# Nanobody substitutions against ribosome-binding factor A

The target is ribosome-binding factor A from Nitrospirota.

Target sequence: MSFAVQEYKRTNRIGDQIKMEVADILTTKIRDPRIGFVTVTSVEVSDDLKHAKIFVTVQKDQDAKQAFMGLRKATGFVRAELSRRLQIRRVPEVAFLPDESTEKISHILDLLDRIEKEKR

Starting nanobody, numbered sequentially rather than by an antibody scheme: EVQLVESGGGLVQAGGSLRLSCAASGRTDSIGIVGWFRQAPGKERTFVARITISLGTTYYADSVKGRFTISRDNAKNTVYLQMNSLKPEDTAIYYCAALAFVGPGDQQVYWGQGTQVTVSS

The two are predicted to dock like this:
Amino acid sequence: MSFAVQEYKRTNRIGDQIKMEVADILTTKIRDPRIGFVTVTSVEVSDDLKHAKIFVTVQKDQDAKQAFMGLRKATGFVRAELSRRLQIRRVPEVAFLPDESTEKISHILDLLDRIEKEKR
Amino acid sequence: EVQLVESGGGLVQAGGSLRLSCAASGRTDSIGIVGWFRQAPGKERTFVARITISLGTTYYADSVKGRFTISRDNAKNTVYLQMNSLKPEDTAIYYCAALAFVGPGDQQVYWGQGTQVTVSS
């Protein structure tokens, strides 16, 4: 096994642990009612372990814009909860992203950009 | 694995009330969120209400706020939808859905078979 394979396995273990903990946090600890049927599908952790992309799907029958507004507001709380649950020196910065095809990804990102502009 | 069975649908006059039940069986301890969705003839299925099992946090579609109340009875593994001040536009098949854990960090949505609600004017 090469050095690259070992590093990939370590980031996968951290990513898998973050996936497990975030799914629980969003289901049991979040009080924001906008975050409803949201499934955490995967987590990508940067090589330096400073950033985590948390990919989610939102049940299509509910308002995805409201769900992502809630998720973006919740990033600080989620990171604080991760700090309590993980045995690592520094918890990555987290970002919630849609786990969709390229067309769906573009649409969701456009919605999030409009929401940010409206709040400024 | 989770199974959901809706009941309580029927025919009611406008202004009337119905209570729907969603009974869960199987791995019910894995359920985190239960919700109601509805599908009118020829239309897409849309969200109605949901409740978190642990905290009891509720959320409603704007079209039903103030008229519908979602609640849970964890001892009976049942979620209810109390529907008051019913309107003809509430006519639909009502589906129960559950977001449940199927393993650490792994989630799945389960659906019931639906129950028909018909509101006559």

All structures and binding changes here are computed predictions, not measurements.

## 1. Y59H

Set against the parent, which for now is the starting nanobody, Y59H is predicted to underperform by a wide margin. The binder's Y59, in CDR2, rests on target P33. With histidine there, the model cannot place the nanobody reliably, so there are no new contacts to compare. Aromatic rings stack well on proline, and the smaller, more polar imidazole may be a poor replacement.

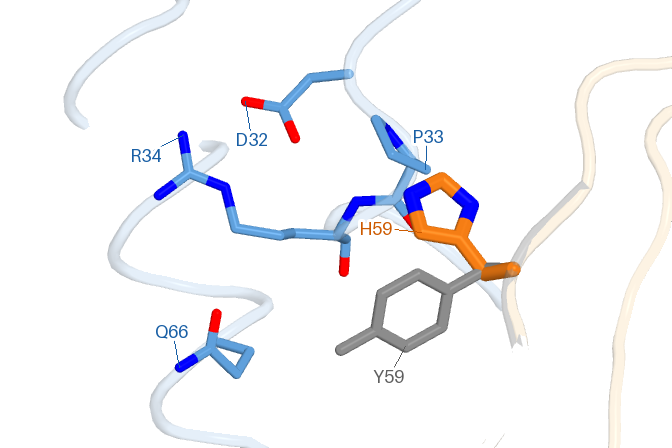
Y59H laid onto the parent's pose, with the old side chain gray, the new one orange, and target D32, P33, R34 and Q66 blue. Dashes in these pictures mark polar contacts in a single prediction; the description keeps to bonds found in a majority of the models.

## 2. Q108R

With Q108R in place, the modelled binding is far worse than the parent's. The binder's Q108, in CDR3, has no consistent contact with the target, yet the mutant yields no trustworthy binding arrangement. The contacts do not explain this result, and the parent stays as it is.

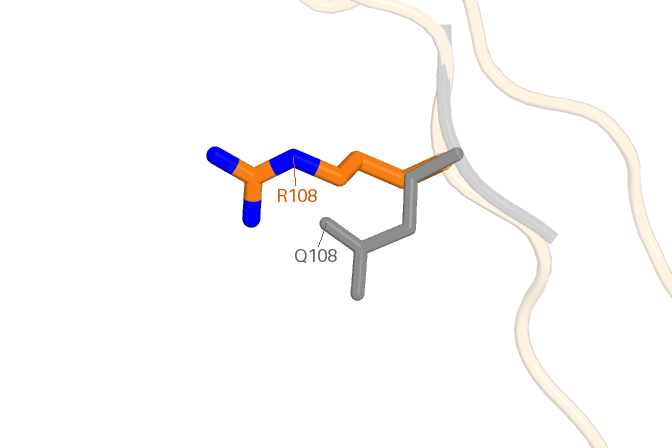
Q108R laid onto the parent's pose, with no target residue near enough to draw.

## 3. V109I

Binding-wise, the V109I mutant is predicted to be improved. Valine at this CDR3 position packs against target F37. Isoleucine preserves that contact and also reaches target Q59. It has the same branching at the beta carbon and one more carbon, so it plausibly fills spare room without disturbing the existing fit. This mutant becomes the parent.

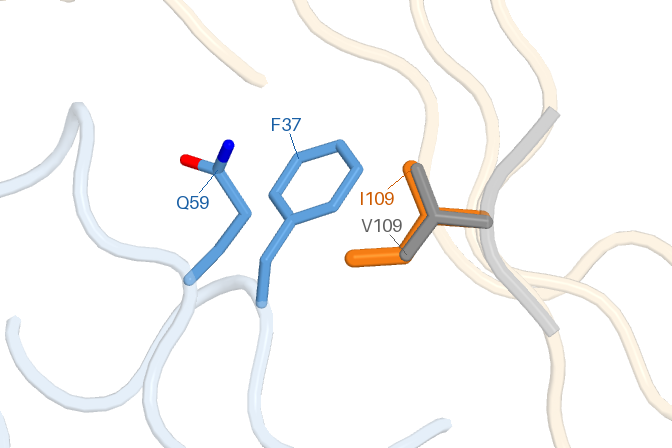
V109I beside target F37 and Q59.

## 4. L99I

The L99I mutant is expected to bind less tightly than the parent. Both side chains at this CDR3 position touch target F37, but elsewhere binder R50 loses its hydrogen bond to target Q62, and binder L55 comes off target K29. The two residues are isomers, which points to shape: a branch nearer the backbone may shift how the nanobody sits. Leucine stays.

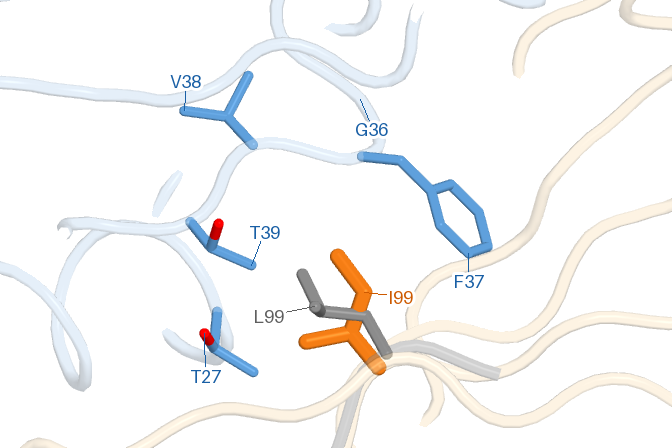
L99I with target T27, G36, F37, V38 and T39.

## 5. F101W

Compared with the parent, F101W falls far behind in the predictions. The binder's F101, in CDR3, lies against A23, D24 and T27 on a target helix, whereas tryptophan only grazes T27. The hydrogen bond from binder R50 to target Q62 disappears, as does the contact between binder L55 and target K29. The indole seems too bulky to settle against this helix, and the substitution is dropped.

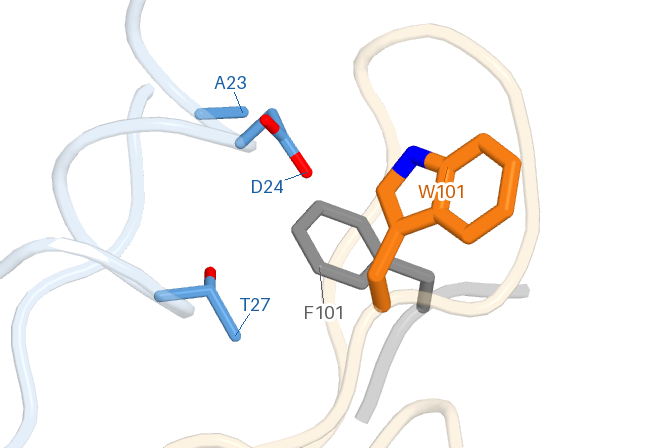
F101W next to target A23, D24 and T27.

## 6. G105E

With G105E in place, the nanobody is predicted to engage the target less well than the parent does. The backbone of binder G105, in CDR3, hydrogen-bonds to target K19. Glutamate loses that bond and puts a negative charge near target D16. Binder F37 also loses contact with target Q59, and binder R50 its bond to target Q62. Charge repulsion is a likely cause, perhaps along with the loss of glycine's backbone freedom. Glycine is kept.

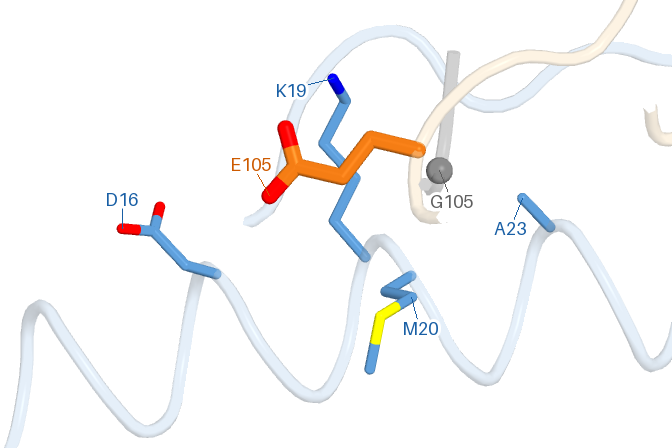
G105E with target D16, K19, M20 and A23.

## 7. L99Y

Predicted binding is severely impaired in the L99Y mutant. The parent's L99 sits against target F37, while the tyrosine version has no dependable docked structure. Pairing two aromatic rings can sound attractive, but a long, rigid, hydroxyl-tipped side chain probably does not fit the space that leucine occupies. The parent is unchanged.

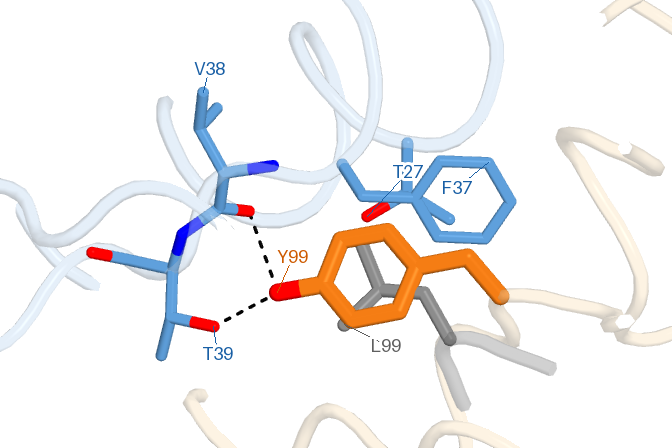
L99Y near target T27, F37, V38 and T39.

## 8. Y59W

The Y59W mutant is expected to bind about as well as the parent. Tryptophan keeps tyrosine's packing against target P33 and extends to target R34, with no clear benefit. Taken with the histidine result, this suggests that a sizeable, mostly nonpolar ring over the proline is what matters. Tyrosine stays.

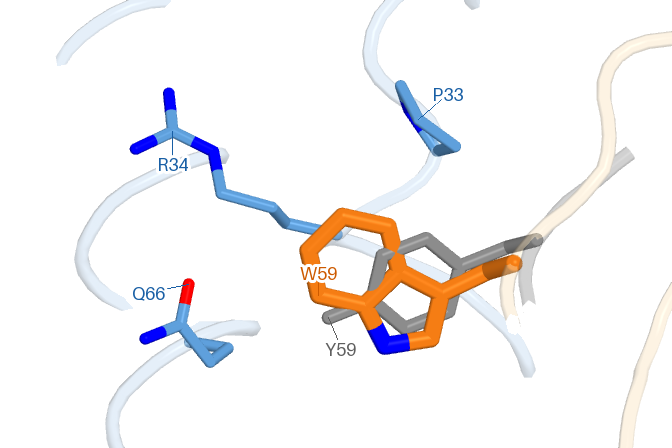
Y59W with target P33, R34 and Q66.

## 9. T52R

Against the parent, T52R comes out ahead in predicted binding. The binder's T52, in CDR2, makes no lasting contact with the target. Arginine reaches across to hydrogen-bond with the backbone of target L26, T27, I30 and I35, and it packs against T28. Binder S54 also gains a hydrogen bond to the backbone of target T28.

Here a target helix ends and runs into a loop. Such places tend to expose carbonyl oxygens, which would suit a long side chain tipped with positively charged hydrogen-bond donors. T52R joins V109I in the parent.

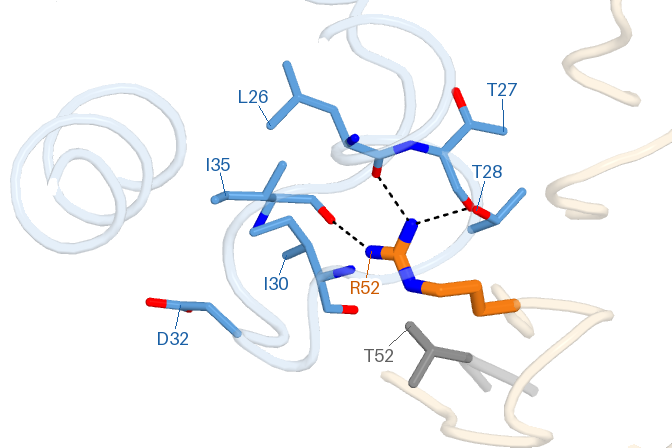
T52R among target L26, T27, T28, I30, D32 and I35.

## 10. L99T

With L99T in place, computed binding is weaker than the parent's. Threonine still touches target F37, but other contacts go: binder R52 with target T28, binder F101 with target D24, and the backbone bond from binder G105 to target K19. Threonine is beta-branched like isoleucine, as well as smaller and more polar, so it may likewise support the surrounding interface less well. Leucine is retained.

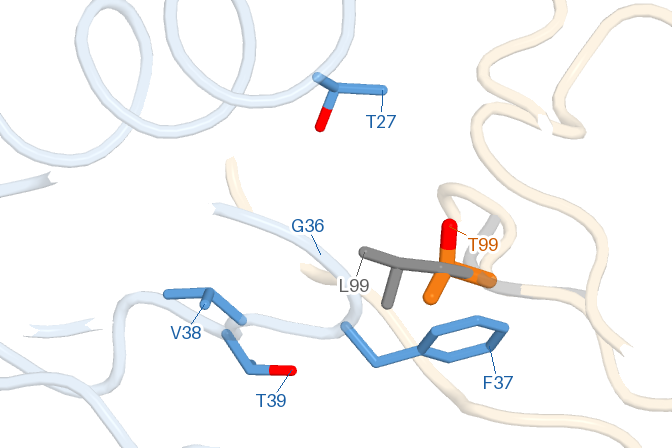
L99T with target T27, G36, F37, V38 and T39.

## 11. Q107Y

In modelled binding, the Q107Y mutant is greatly impaired. The binder's Q107, in CDR3, packs against target A23 and T39 and hydrogen-bonds to target T27 and the backbone of V38 and V40. With tyrosine, no convincing complex emerges. Glutamine's slim amide can both donate to and accept from a strand's backbone, an arrangement that a bulky phenol is unlikely to reproduce. Glutamine stays.

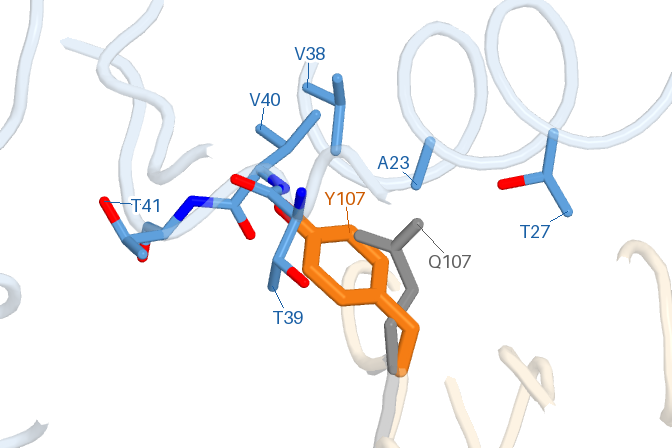
Q107Y laid onto the parent's pose, with target A23, T27, V38, T39, V40 and T41.

## 12. T57I, F101V and Q108R

The mutant combining T57I, F101V and Q108R is expected to bind more tightly than the parent. In CDR2, T57 has no regular partner, while I57 packs against target R31 and P33. In CDR3, V101 keeps only target T27 from phenylalanine's contacts, and position 108 still makes no consistent contact. Binder L99 gains target T27, while binder R52 and S54 lose their hold on target T28.

The new nonpolar packing may outweigh those losses, but this mutant alone cannot assign credit. Q108R, so damaging alone in the starting nanobody, is at least tolerated here, for reasons the contacts do not reveal. All three substitutions pass into the parent.

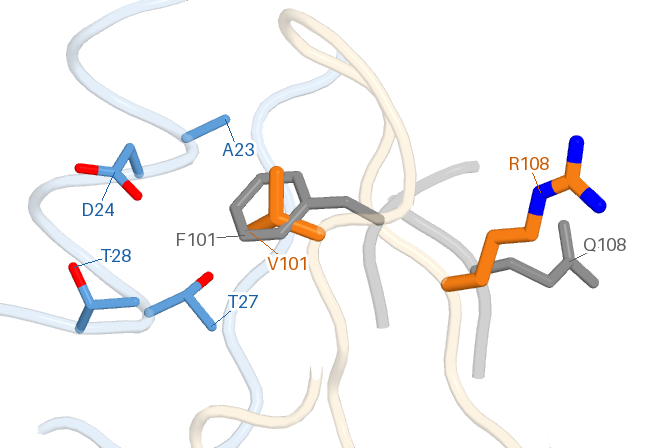
F101V and Q108R, with target A23, D24, T27 and T28.

## 13. R52G

Relative to the parent, R52G is predicted to perform far worse. Removing the side chain erases the hydrogen bonds to the backbone of target L26, T27, I30 and I35, along with packing against I30, and glycine offers nothing in return. Binder I33 also loses target G36. This supports reading the arginine as an anchor, and it remains.

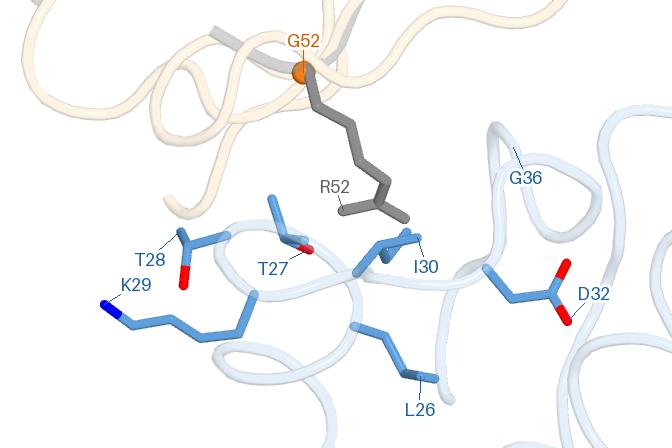
R52G with target L26, T27, T28, K29, I30, D32 and G36.

## 14. V101F

With V101F in place, the target is predicted to be held less well than by the parent. Phenylalanine again touches target A23 and D24 as well as T27, and binder D106 gains a salt bridge with target K19. However, binder L99 loses target T27, and binder F37 loses target Q62.

This reversal isolates position 101 and favors valine in the current background, despite its smaller footprint. Together with the tryptophan result, it suggests that bulk here interferes with packing nearby. Valine stays.

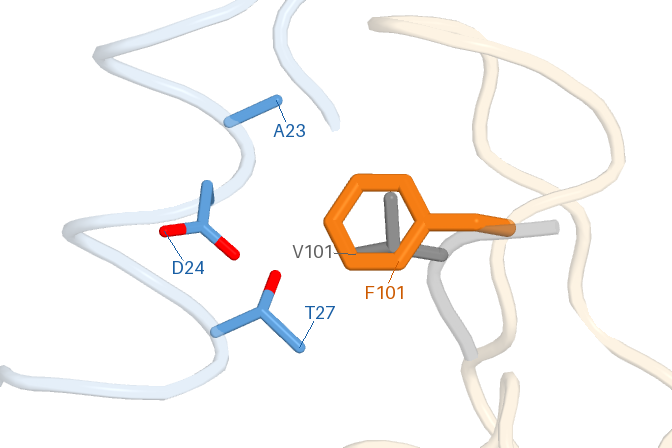
V101F beside target A23, D24 and T27.

## 15. Y59F

Computed binding is essentially unchanged in the Y59F mutant. Phenylalanine covers target P33 as tyrosine does, and also touches target R34. The hydroxyl therefore appears dispensable, consistent with the ring face doing the work. The parent keeps tyrosine.

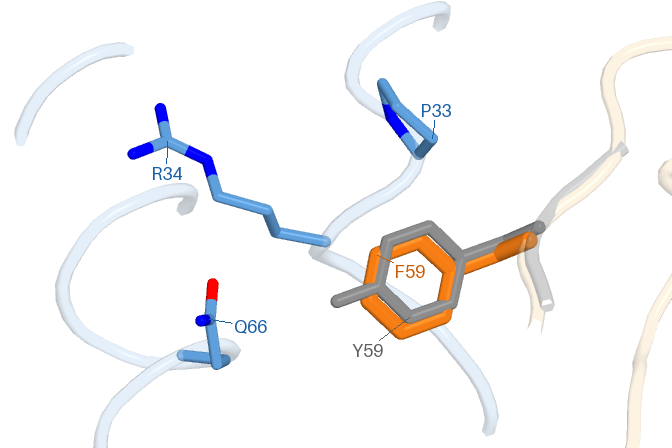
Y59F with target P33, R34 and Q66.

## 16. L55F

The L55F mutant is expected to bind about as tightly as the parent. In this parent, CDR2's L55 lies against target R31. Phenylalanine adds target K29, but binder R52 loses its hydrogen bond to the backbone of target I30. The gain and loss may offset each other, or both may be minor. Leucine is kept.

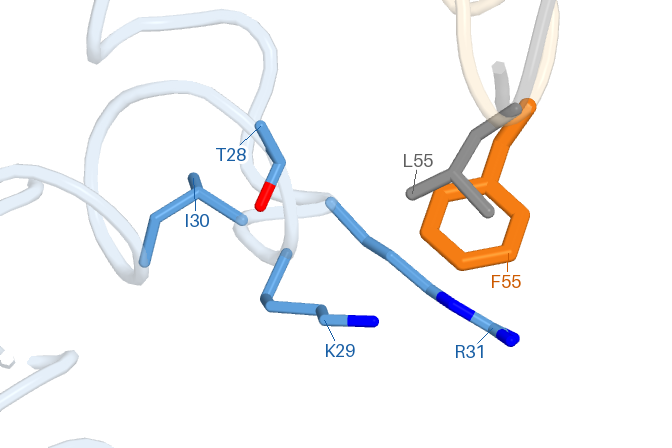
L55F near target T28, K29, I30 and R31.

## 17. S54G

Set beside the parent, S54G roughly matches it in the predictions. The binder's S54, in CDR2, now only brushes target T28, and glycine has no persistent contact. Binder R52 again loses its bond to target I30, suggesting that this particular bond can be spared while the others hold. The substitution is not carried forward.

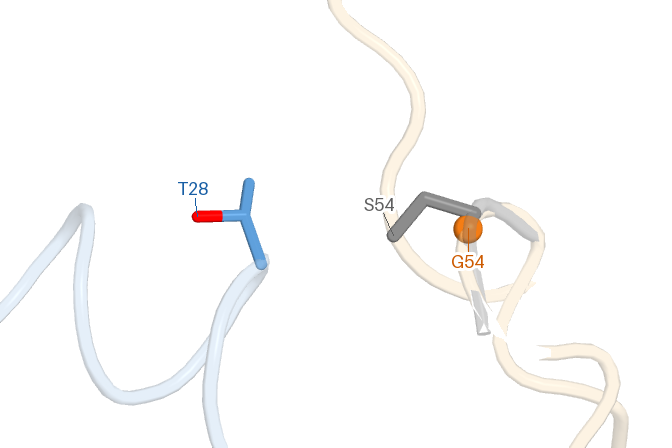
S54G beside target T28.

## What the predictions favor for this target

The best design is mutant 12, which carries T52R, T57I, F101V, Q108R and V109I. It is predicted to bind far better than the starting nanobody, and its interface is modelled with confidence.

Final sequence: EVQLVESGGGLVQAGGSLRLSCAASGRTDSIGIVGWFRQAPGKERTFVARIRISLGITYYADSVKGRFTISRDNAKNTVYLQMNSLKPEDTAIYYCAALAVVGPGDQRIYWGQGTQVTVSS

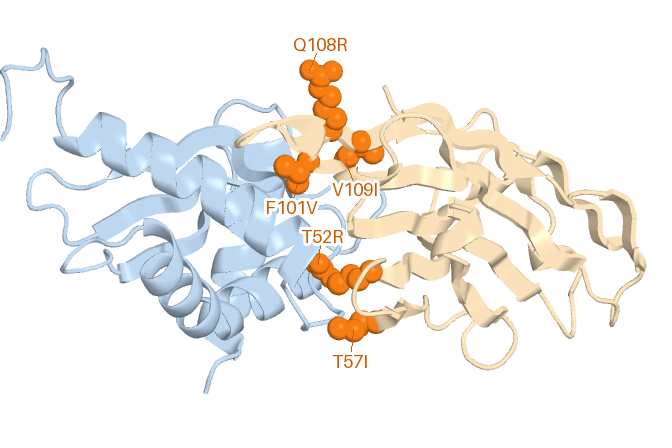
The whole final complex, with the target pale blue, the binder pale orange, and side chains that differ from the start as orange spheres.

The predictions favor polar side chains that reach the target's backbone. Binder R52 bonds to the helix end and loop between target L26 and I35, and binder Q107 bonds to the strand at target V38 and V40. The parent's predicted binding drops sharply with glycine at 52 or tyrosine at 107.

Around target F37, they favor closely fitted aliphatic side chains: isoleucine over valine at binder 109, and leucine over isoleucine, threonine or tyrosine at 99. Binder I33, F37, R50 and A97 complete that patch, while binder R45 and F47 hold target D61, although no substitution tests these positions.

Over target P33, binder 59 does about equally well with tyrosine, phenylalanine or tryptophan. Binder I57 adds neighboring packing, though its contribution is never isolated. Along the target helix, small residues are preferred, with valine at binder 101 and glycine at 105. Binder 54 and 55 each tolerate the one alternative tried.

The predictions argue against histidine at binder 59, large rings at 99, 101 or 107, and glutamate at 105 near target D16. Arginine at binder 108 calls for caution, since its outcome depends on the rest of the sequence.